The target is the HTH-type transcriptional regulator SarZ from Holdemania.

Target sequence: MKRIRRCLMQVSFSYLICQLRKDYTAFLQSRLDAFELTVGLFPYLIYLEHAGACTPSAMAKQLRQDNGHITRCLDKLEKLDCLKRCRSEQDGRAFVVSLTEKGRQICQEITAANRQWEQRALENLSEDQKNQLNQLLIQVVQDLRPAR

Starting nanobody, numbered sequentially along the chain: EVQLVESGGGLVQPGGSLRLSCAASGFTDDDYFMSWVRQAPGKGLEWIGRINPDGYTNYNPSLKSLVTISRDNSKNTLYLQMNSLRAEDTATYYCARELFDFSDGLGPELIIVYWGQGTTVTVSS

Co-folded model of the target and the binder:
């Protein structure tokens, strides 16, 4: 029995990227629903996992986002017990935010979900094809985003 | 262009102290994280700690009492002070410079990491 294959049209690279992003975002949201999180709030947890404790203003600068917006997002995450605020040990007048154990667990679950999505998305490619695809995409991304 | 060179490794007796240095060059932006990571023989990588762009430091809880990370921006140099060294601290120590690239906030971040060649610390009688 022959599989019916979608006719491969002359689709643009940008169309393909958008379709991949939509599928990825939907998958990520489905996994975040278990934690009452939206995809819009997840990135602040990932930032804290990397940075550790940091000030909200440093987070805003690094993420190129408004301080008021950051504060509102951090307030939501604190109410969900994903992060906590305390006074900085290094500057007693500043507040820092850091992940709770729940916040760290969520980051681990999302990292696992990311791997699962990648495995599903690429499951019909050989290892050589996966490696080649990755290398080509790295080259494209590097050409658009010069090293800092 | 971009270079990180660790130094200060060597042989030290148990209970001793050692300060490692990491000289950085070829960077034009101060908005980086800098990290120390080590690899004991036959083991995986172990994160020691990080200094954030604003100077705030975070440490591996199991090593926090033994290590201090500092940075001299005028010399573009990162330091790792280690105290009360034990045989299990024998490892190759690497510094790393990390660019945190936050891709539109909807997915995994890209962290571009520049690694040094490492400096070897041996703790032995």
């Amino acid at each position: 029995m022959k599989r019916i294959r979608r006719c491969l049209m002359q689709v643009s690279f940008s169309y393909l990227i958008c379709q991949l992003r939509k599928d990825y975002t939907a998958f990520l949201q489905s996994r975040l629903d278990a934690f009452e999180l939206t995809v819009g709030l997840f990135p602040y947890l990932i930032y804290l996992e990397h940075a550790g404790a940091c000030t909200p203003s440093a987070m805003a600068k690094q993420l190129r986002q408004d301080n008021g917006h950051i504060t509102r997002c951090l307030d939501k995450l604190e109410k969900l017990d994903c992060l906590k605020r305390c006074r900085s040990e290094q500057d007693g007048r500043a507040f820092v935010v850091s992940l709770t154990e729940k916040g760290r667990q969520i980051c681990q679950e999302i990292t696992a979900a990311n791997r699962q999505w990648e495995q599903r998305a690429l499951e019909n490619l050989s290892e050589d094809q996966k490696n080649q695809l990755n290398q080509l995409l790295i080259q494209v991304v590097q050409d658009l985003r010069p090293a800092r | 262009e971009v270079q990180l060179v660790e130094s200060g490794g060597g042989l030290v007796q148990p209970g001793g102290s050692l300060r490692l240095s990491c000289a950085a060059s070829g960077f034009t932006d101060d908005d980086y994280f800098m990290s120390w990571v080590r690899q004991a023989p036959g083991k995986g990588l172990e994160w020691i700690g990080r200094i954030n762009p604003d100077g705030y430091t975070n440490y591996n809880p199991s090593l926090k009492s033994l290590v201090t990370i500092s940075r001299d921006n005028s010399k573009n140099t990162l330091y790792l002070q280690m105290n009360s060294l034990r045989a299990e601290d024998t490892a190759t120590y690497y510094c790393a410079r990390e660019l945190f690239d936050f891709s539109d906030g909807l997915g995994p971040e890209l962290i571009i990491v520049y690694w040094g060649q490492g400096t070897t610390v041996t703790v032995s009688s």

All structures and binding effects described here were computed, and none was measured.

## Design 1: position 50

With R changed to N at position 50, the binder's predicted affinity hardly moved. The CDR2 arginine had rested against target H50 and hydrogen-bonded to its backbone. Asparagine kept a backbone bond and also bonded to the histidine side chain, so a shorter polar residue apparently served as well. The starting sequence remained the working design.

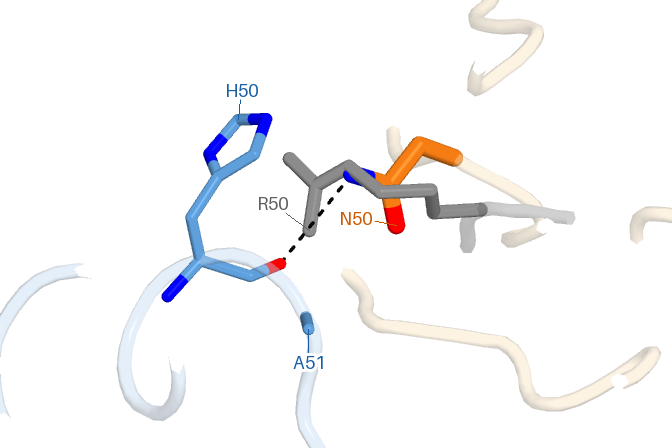
R (gray) to N (orange) at binder position 50, with target H50 and A51 in blue. Only one of the repeated predictions is pictured each time, with dashes for its possible hydrogen bonds; some don't hold up in repeat predictions, and the text doesn't count them.

## Design 2: positions 32 and 33

Introduced together, Y to S at position 32 and F to K at position 33 gave a severely compromised predicted affinity. In CDR1, Y32 had made no steady target contact, whereas F33 had nestled against target Y47, H50 and A51. The variant could not be placed reliably on the target. Putting a charge on that partly aromatic surface may have been costly, but losing Y32 could also have disturbed the loop. Both changes were dropped.

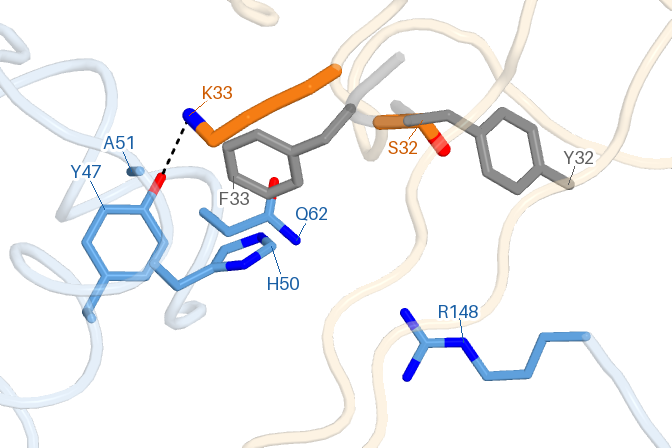
Y to S at binder position 32 and F to K at 33, with target Y47, H50, A51, Q62 and R148.

## Design 3: position 58

The computed effect of N to L at position 58, judged against the working design, was neutral. This CDR2 asparagine had hydrogen-bonded to the backbone of target A51 and A53, while leucine simply leaned on target G52. Those bonds seem to have brought little net benefit, perhaps because an amide must shed water to form them. Leucine was not kept.

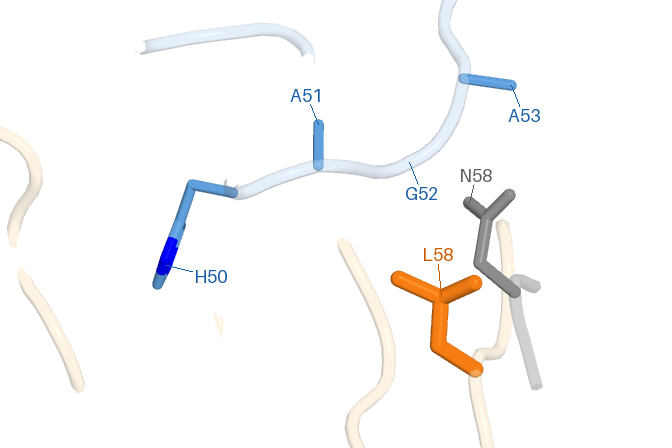
N to L at binder position 58, beside target H50, A51, G52 and A53.

## Design 4: position 56

Bearing Y to A at position 56, the binder was predicted to bind less strongly. The CDR2 tyrosine had lain across target A53, Q90 and V96, a surface that a methyl group probably could not cover. No dependable binding pose emerged for the variant, and tyrosine stayed.

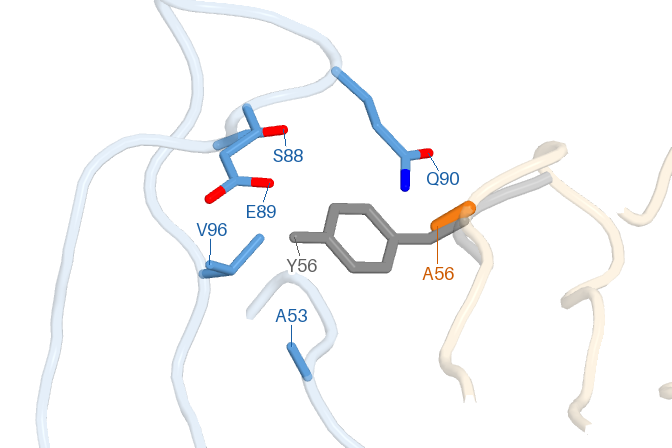
Y to A at binder position 56, laid onto the earlier pose near target A53, Q90 and V96.

## Design 5: position 56

For modelled binding, Y to G at position 56 was detrimental. Again the variant's placement was uncertain. Glycine adds backbone flexibility, but since alanine also lost ground, the simplest inference was that both lacked the ring's fit against target A53, Q90 and V96. The working design kept Y56.

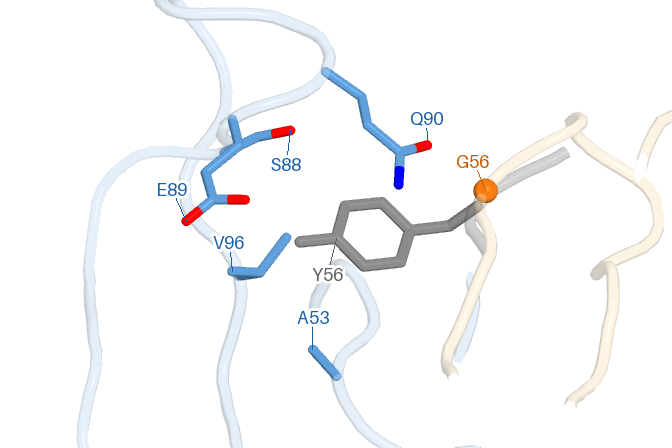
Y to G at binder position 56, superimposed on the earlier pose with target A53, Q90 and V96.

## Design 6: position 109

In silico, E to L at position 109 was not expected to alter affinity. The CDR3 glutamate had touched target I46 without forming a salt bridge, and leucine only grazed target L63. Greater hydrophobicity presumably bought nothing because the new side chain found no snug seat. The change was set aside.

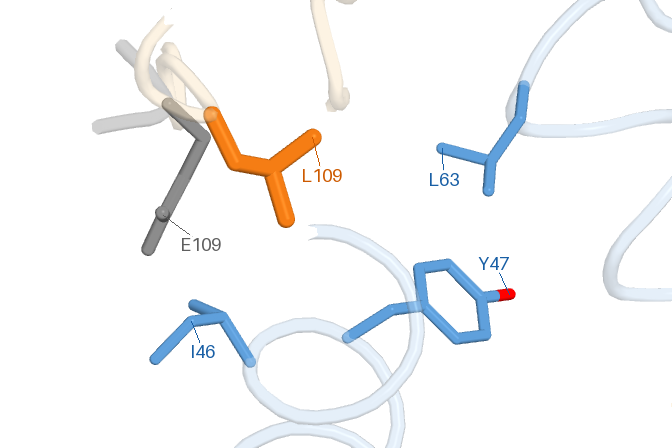
E to L at binder position 109, with target I46, Y47 and L63.

## Design 7: position 54

With D changed to E at position 54, predicted affinity moved upward. The CDR2 aspartate had sat against target A58. Glutamate kept that contact, settled against target T55, and hydrogen-bonded to both its backbone and its hydroxyl. Since the charge was unchanged, the gain probably came from the reach of the extra methylene.

Elsewhere, binder P108 met target P43 and I46, while binder F33 and E98 let go of target H50. This became the working design.

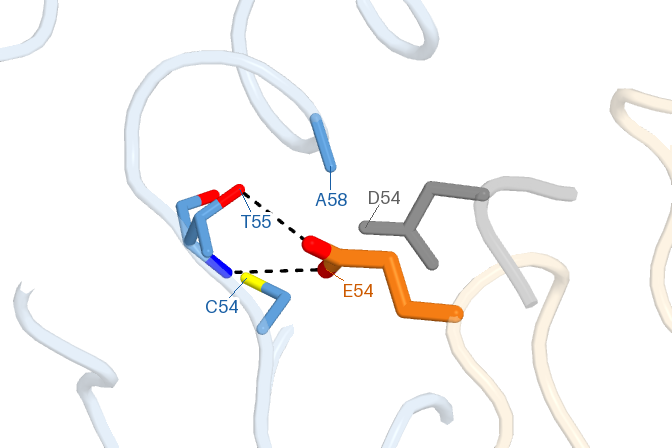
D to E at binder position 54, beside target C54, T55 and A58.

## Design 8: position 58

Introduced into this binder, N to V at position 58 gave an improved computed affinity. Asparagine had by now been hydrogen-bonding to the backbone of target E49, whereas valine merely brushed target E49 through G52. The contacts did not explain the gain. A compact, beta-branched residue may have suited the local backbone, which would fit leucine's lack of effect, although leucine was tried before E54 was present. V58 joined E54 in the working design.

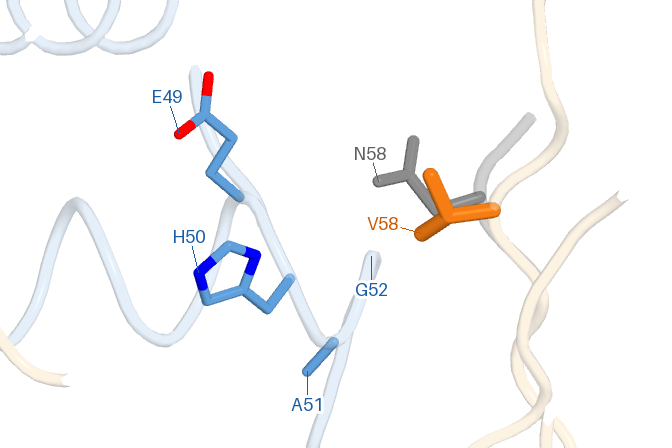
N to V at binder position 58, with target E49, H50, A51 and G52.

## Design 9: positions 54 and 58

The combined effect of E to D at position 54 and V to A at position 58 was a large reduction in predicted binding. Aspartate still met target A58 but lacked the hydrogen bonds to target T55 and Q90, and the binder's new alanine made no lasting contact. Binder N52 also lost its bond to the backbone of target A53. The earlier comparison at position 54 suggested that shortening the acid contributed, but alanine's share could not be separated. E54 and V58 stayed.

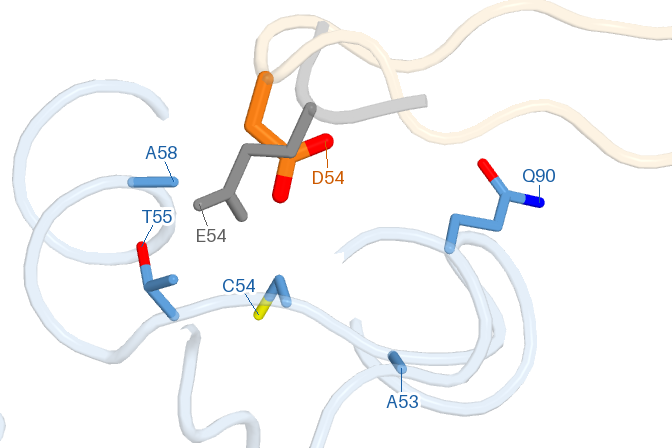
E to D at binder position 54, with target A53, C54, T55, A58 and Q90.

## Design 10: position 31

For predicted binding, D to N at position 31 was neutral. The CDR1 aspartate had formed a salt bridge with target K61. Asparagine gave that up but stayed against the lysine, kept the bond from its own backbone to target Q62, and added a side-chain bond there. The exchange may have roughly balanced, and D31 was retained.

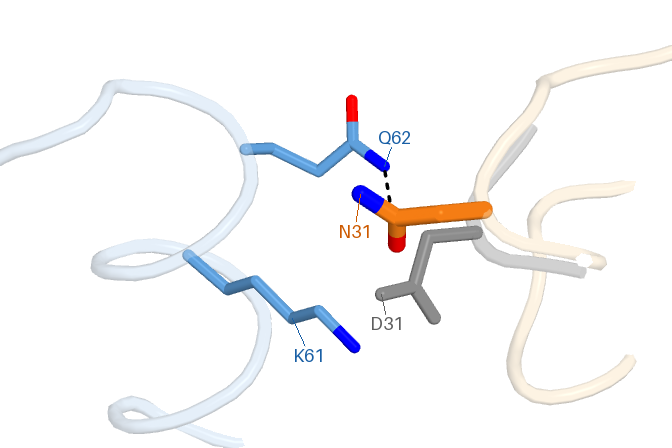
D to N at binder position 31, beside target K61 and Q62.

## Design 11: positions 107 and 111

Bearing G to T at position 107 and I to L at position 111, the binder had about the same modelled binding strength. In CDR3, glycine had only skimmed target F42, while threonine rested on target Y24. Neither residue at 111 engaged the target steadily. Binder P108 lost contact with target P43, one of several shifts that may have offset the new contact. Neither change was carried forward.

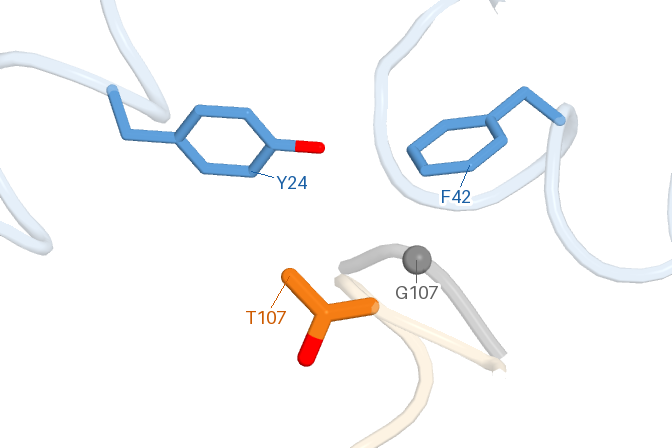
G to T at binder position 107, with target Y24 and F42.

## Design 12: positions 107 and 113

In silico, G to S at position 107 together with V to D at position 113 raised the expected affinity. Serine lay against target Y24, replacing glycine's glancing contact with target F42. Binder F100 also reached target I46, and binder L106 reached target T25. Position 113 had no steady target contact before or after.

CDR3 may have seated better, but neither change could be credited alone, particularly as threonine had also met Y24 in a design that gained nothing. Both changes entered the working design.

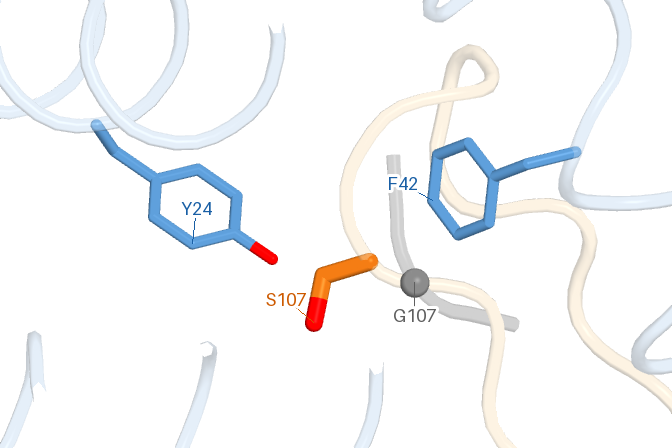
G to S at binder position 107, with target Y24 and F42.

## Design 13: position 31

Under D to N at position 31 in this new background, computed affinity stayed about level. The salt bridge to target K61 disappeared, leaving the bond from the binder's backbone to target Q62. This time no side-chain bond compensated, suggesting that the bridge itself was worth little. The working design kept aspartate.

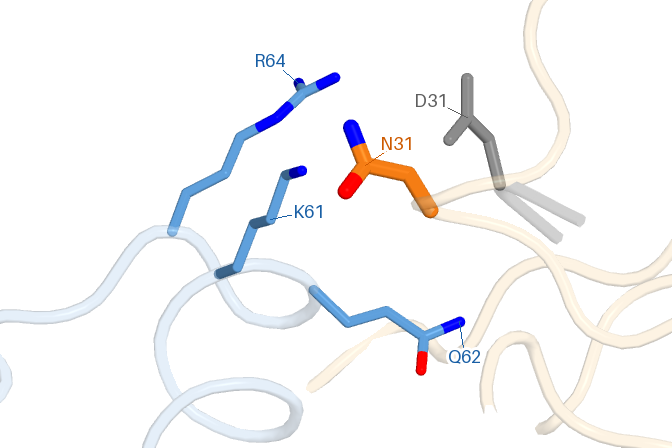
D to N at binder position 31, near target K61, Q62 and R64.

## Design 14: position 111

Introduced alone, I to L at position 111 conserved the predicted affinity. Neither isomer held a steady contact with the target, so moving the branch point probably mattered little. Binder L106 slipped away from target T25 at no evident cost. Isoleucine stayed.

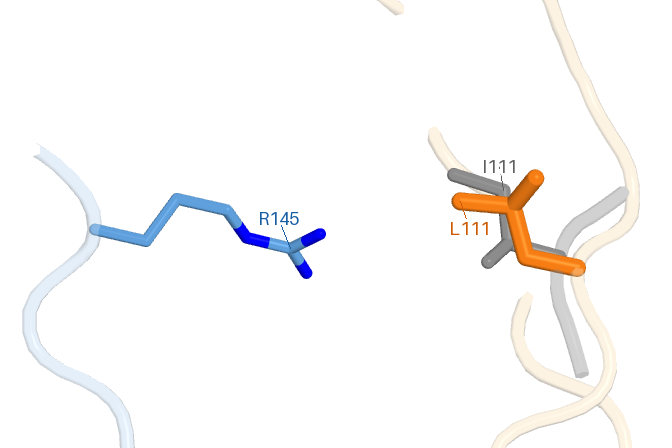
I to L at binder position 111, shown with target R145.

## Design 15: position 33

The effect of F to S at position 33, judged against the working design, was a reduction in modelled binding. Phenylalanine had pressed against target Y47 and A51, whereas serine scarcely reached target H50. This single change pointed to a need for the ring's nonpolar bulk, consistent with the earlier double change that put lysine here. F33 was retained.

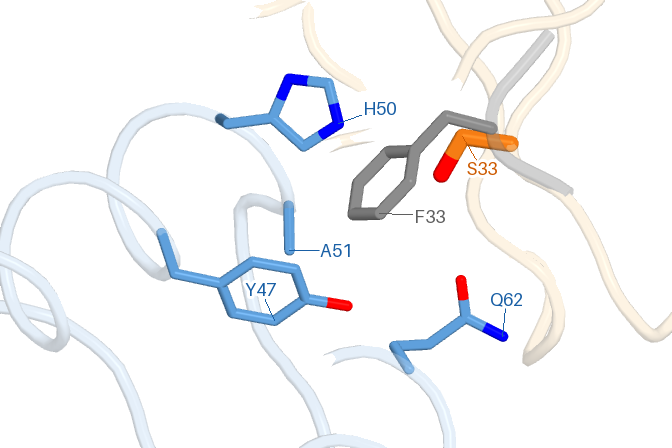
F to S at binder position 33, with target Y47, H50, A51 and Q62.

## Design 16: positions 50 and 110

For predicted binding, R to H at position 50 with L to M at position 110 was neutral. Like arginine, the binder's new histidine lay against target H50 and hydrogen-bonded to its backbone. Methionine took over leucine's contact with the same target residue. Both replacements apparently did the old jobs about equally well, and neither was adopted.

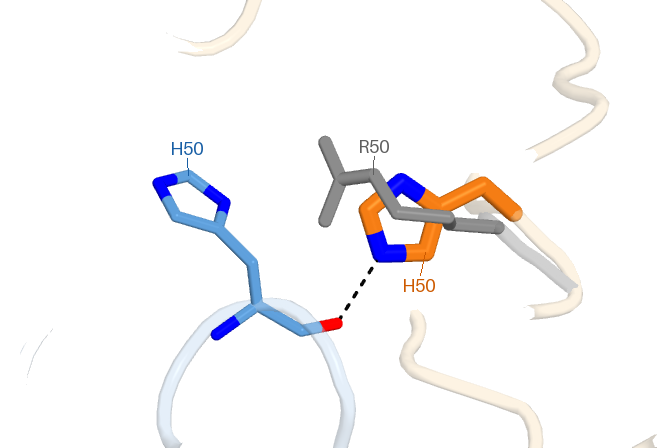
R to H at binder position 50, beside the target's own H50.

## What the predictions favor

The best of the series was design 12, with a confidently modelled interface and far better predicted binding than the start. It carried D to E at position 54, N to V at 58, G to S at 107 and V to D at 113.

Final sequence: EVQLVESGGGLVQPGGSLRLSCAASGFTDDDYFMSWVRQAPGKGLEWIGRINPEGYTVYNPSLKSLVTISRDNSKNTLYLQMNSLRAEDTATYYCARELFDFSDGLSPELIIDYWGQGTTVTVSS

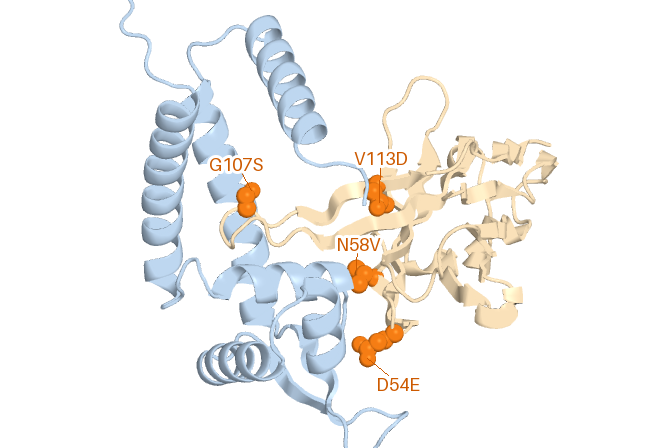
The whole final complex, with the target pale blue, the binder pale orange and side chains that differ from the start as orange spheres.

The predictions favor aromatic bulk at binder position 33, against target Y47 and A51, and at 56, against target A53 and V96. They prefer an acid at 54 long enough to hydrogen-bond with target T55, and a compact valine at 58. Binder S107 and D113 are supported only as a pair.

CDR3 supplied much of the remaining modelled interface. Its F100, F102, L106 and P108 covered a largely nonpolar target surface including Y24, V39, P43, I46, Y47 and L63, while its D101 and D104 paired with target R145 and R21, respectively. In CDR2, N52 bonded to the backbone of target A51 and A53. These binder positions were never varied, so their importance is inferred from structure alone.

Binder positions 31, 50, 109, 110 and 111 tolerated the replacements tried, without predicted gain. The predictions argue against small side chains at 33 or 56, against pairing serine at 32 with lysine at 33, and against shortening 54 and 58 together.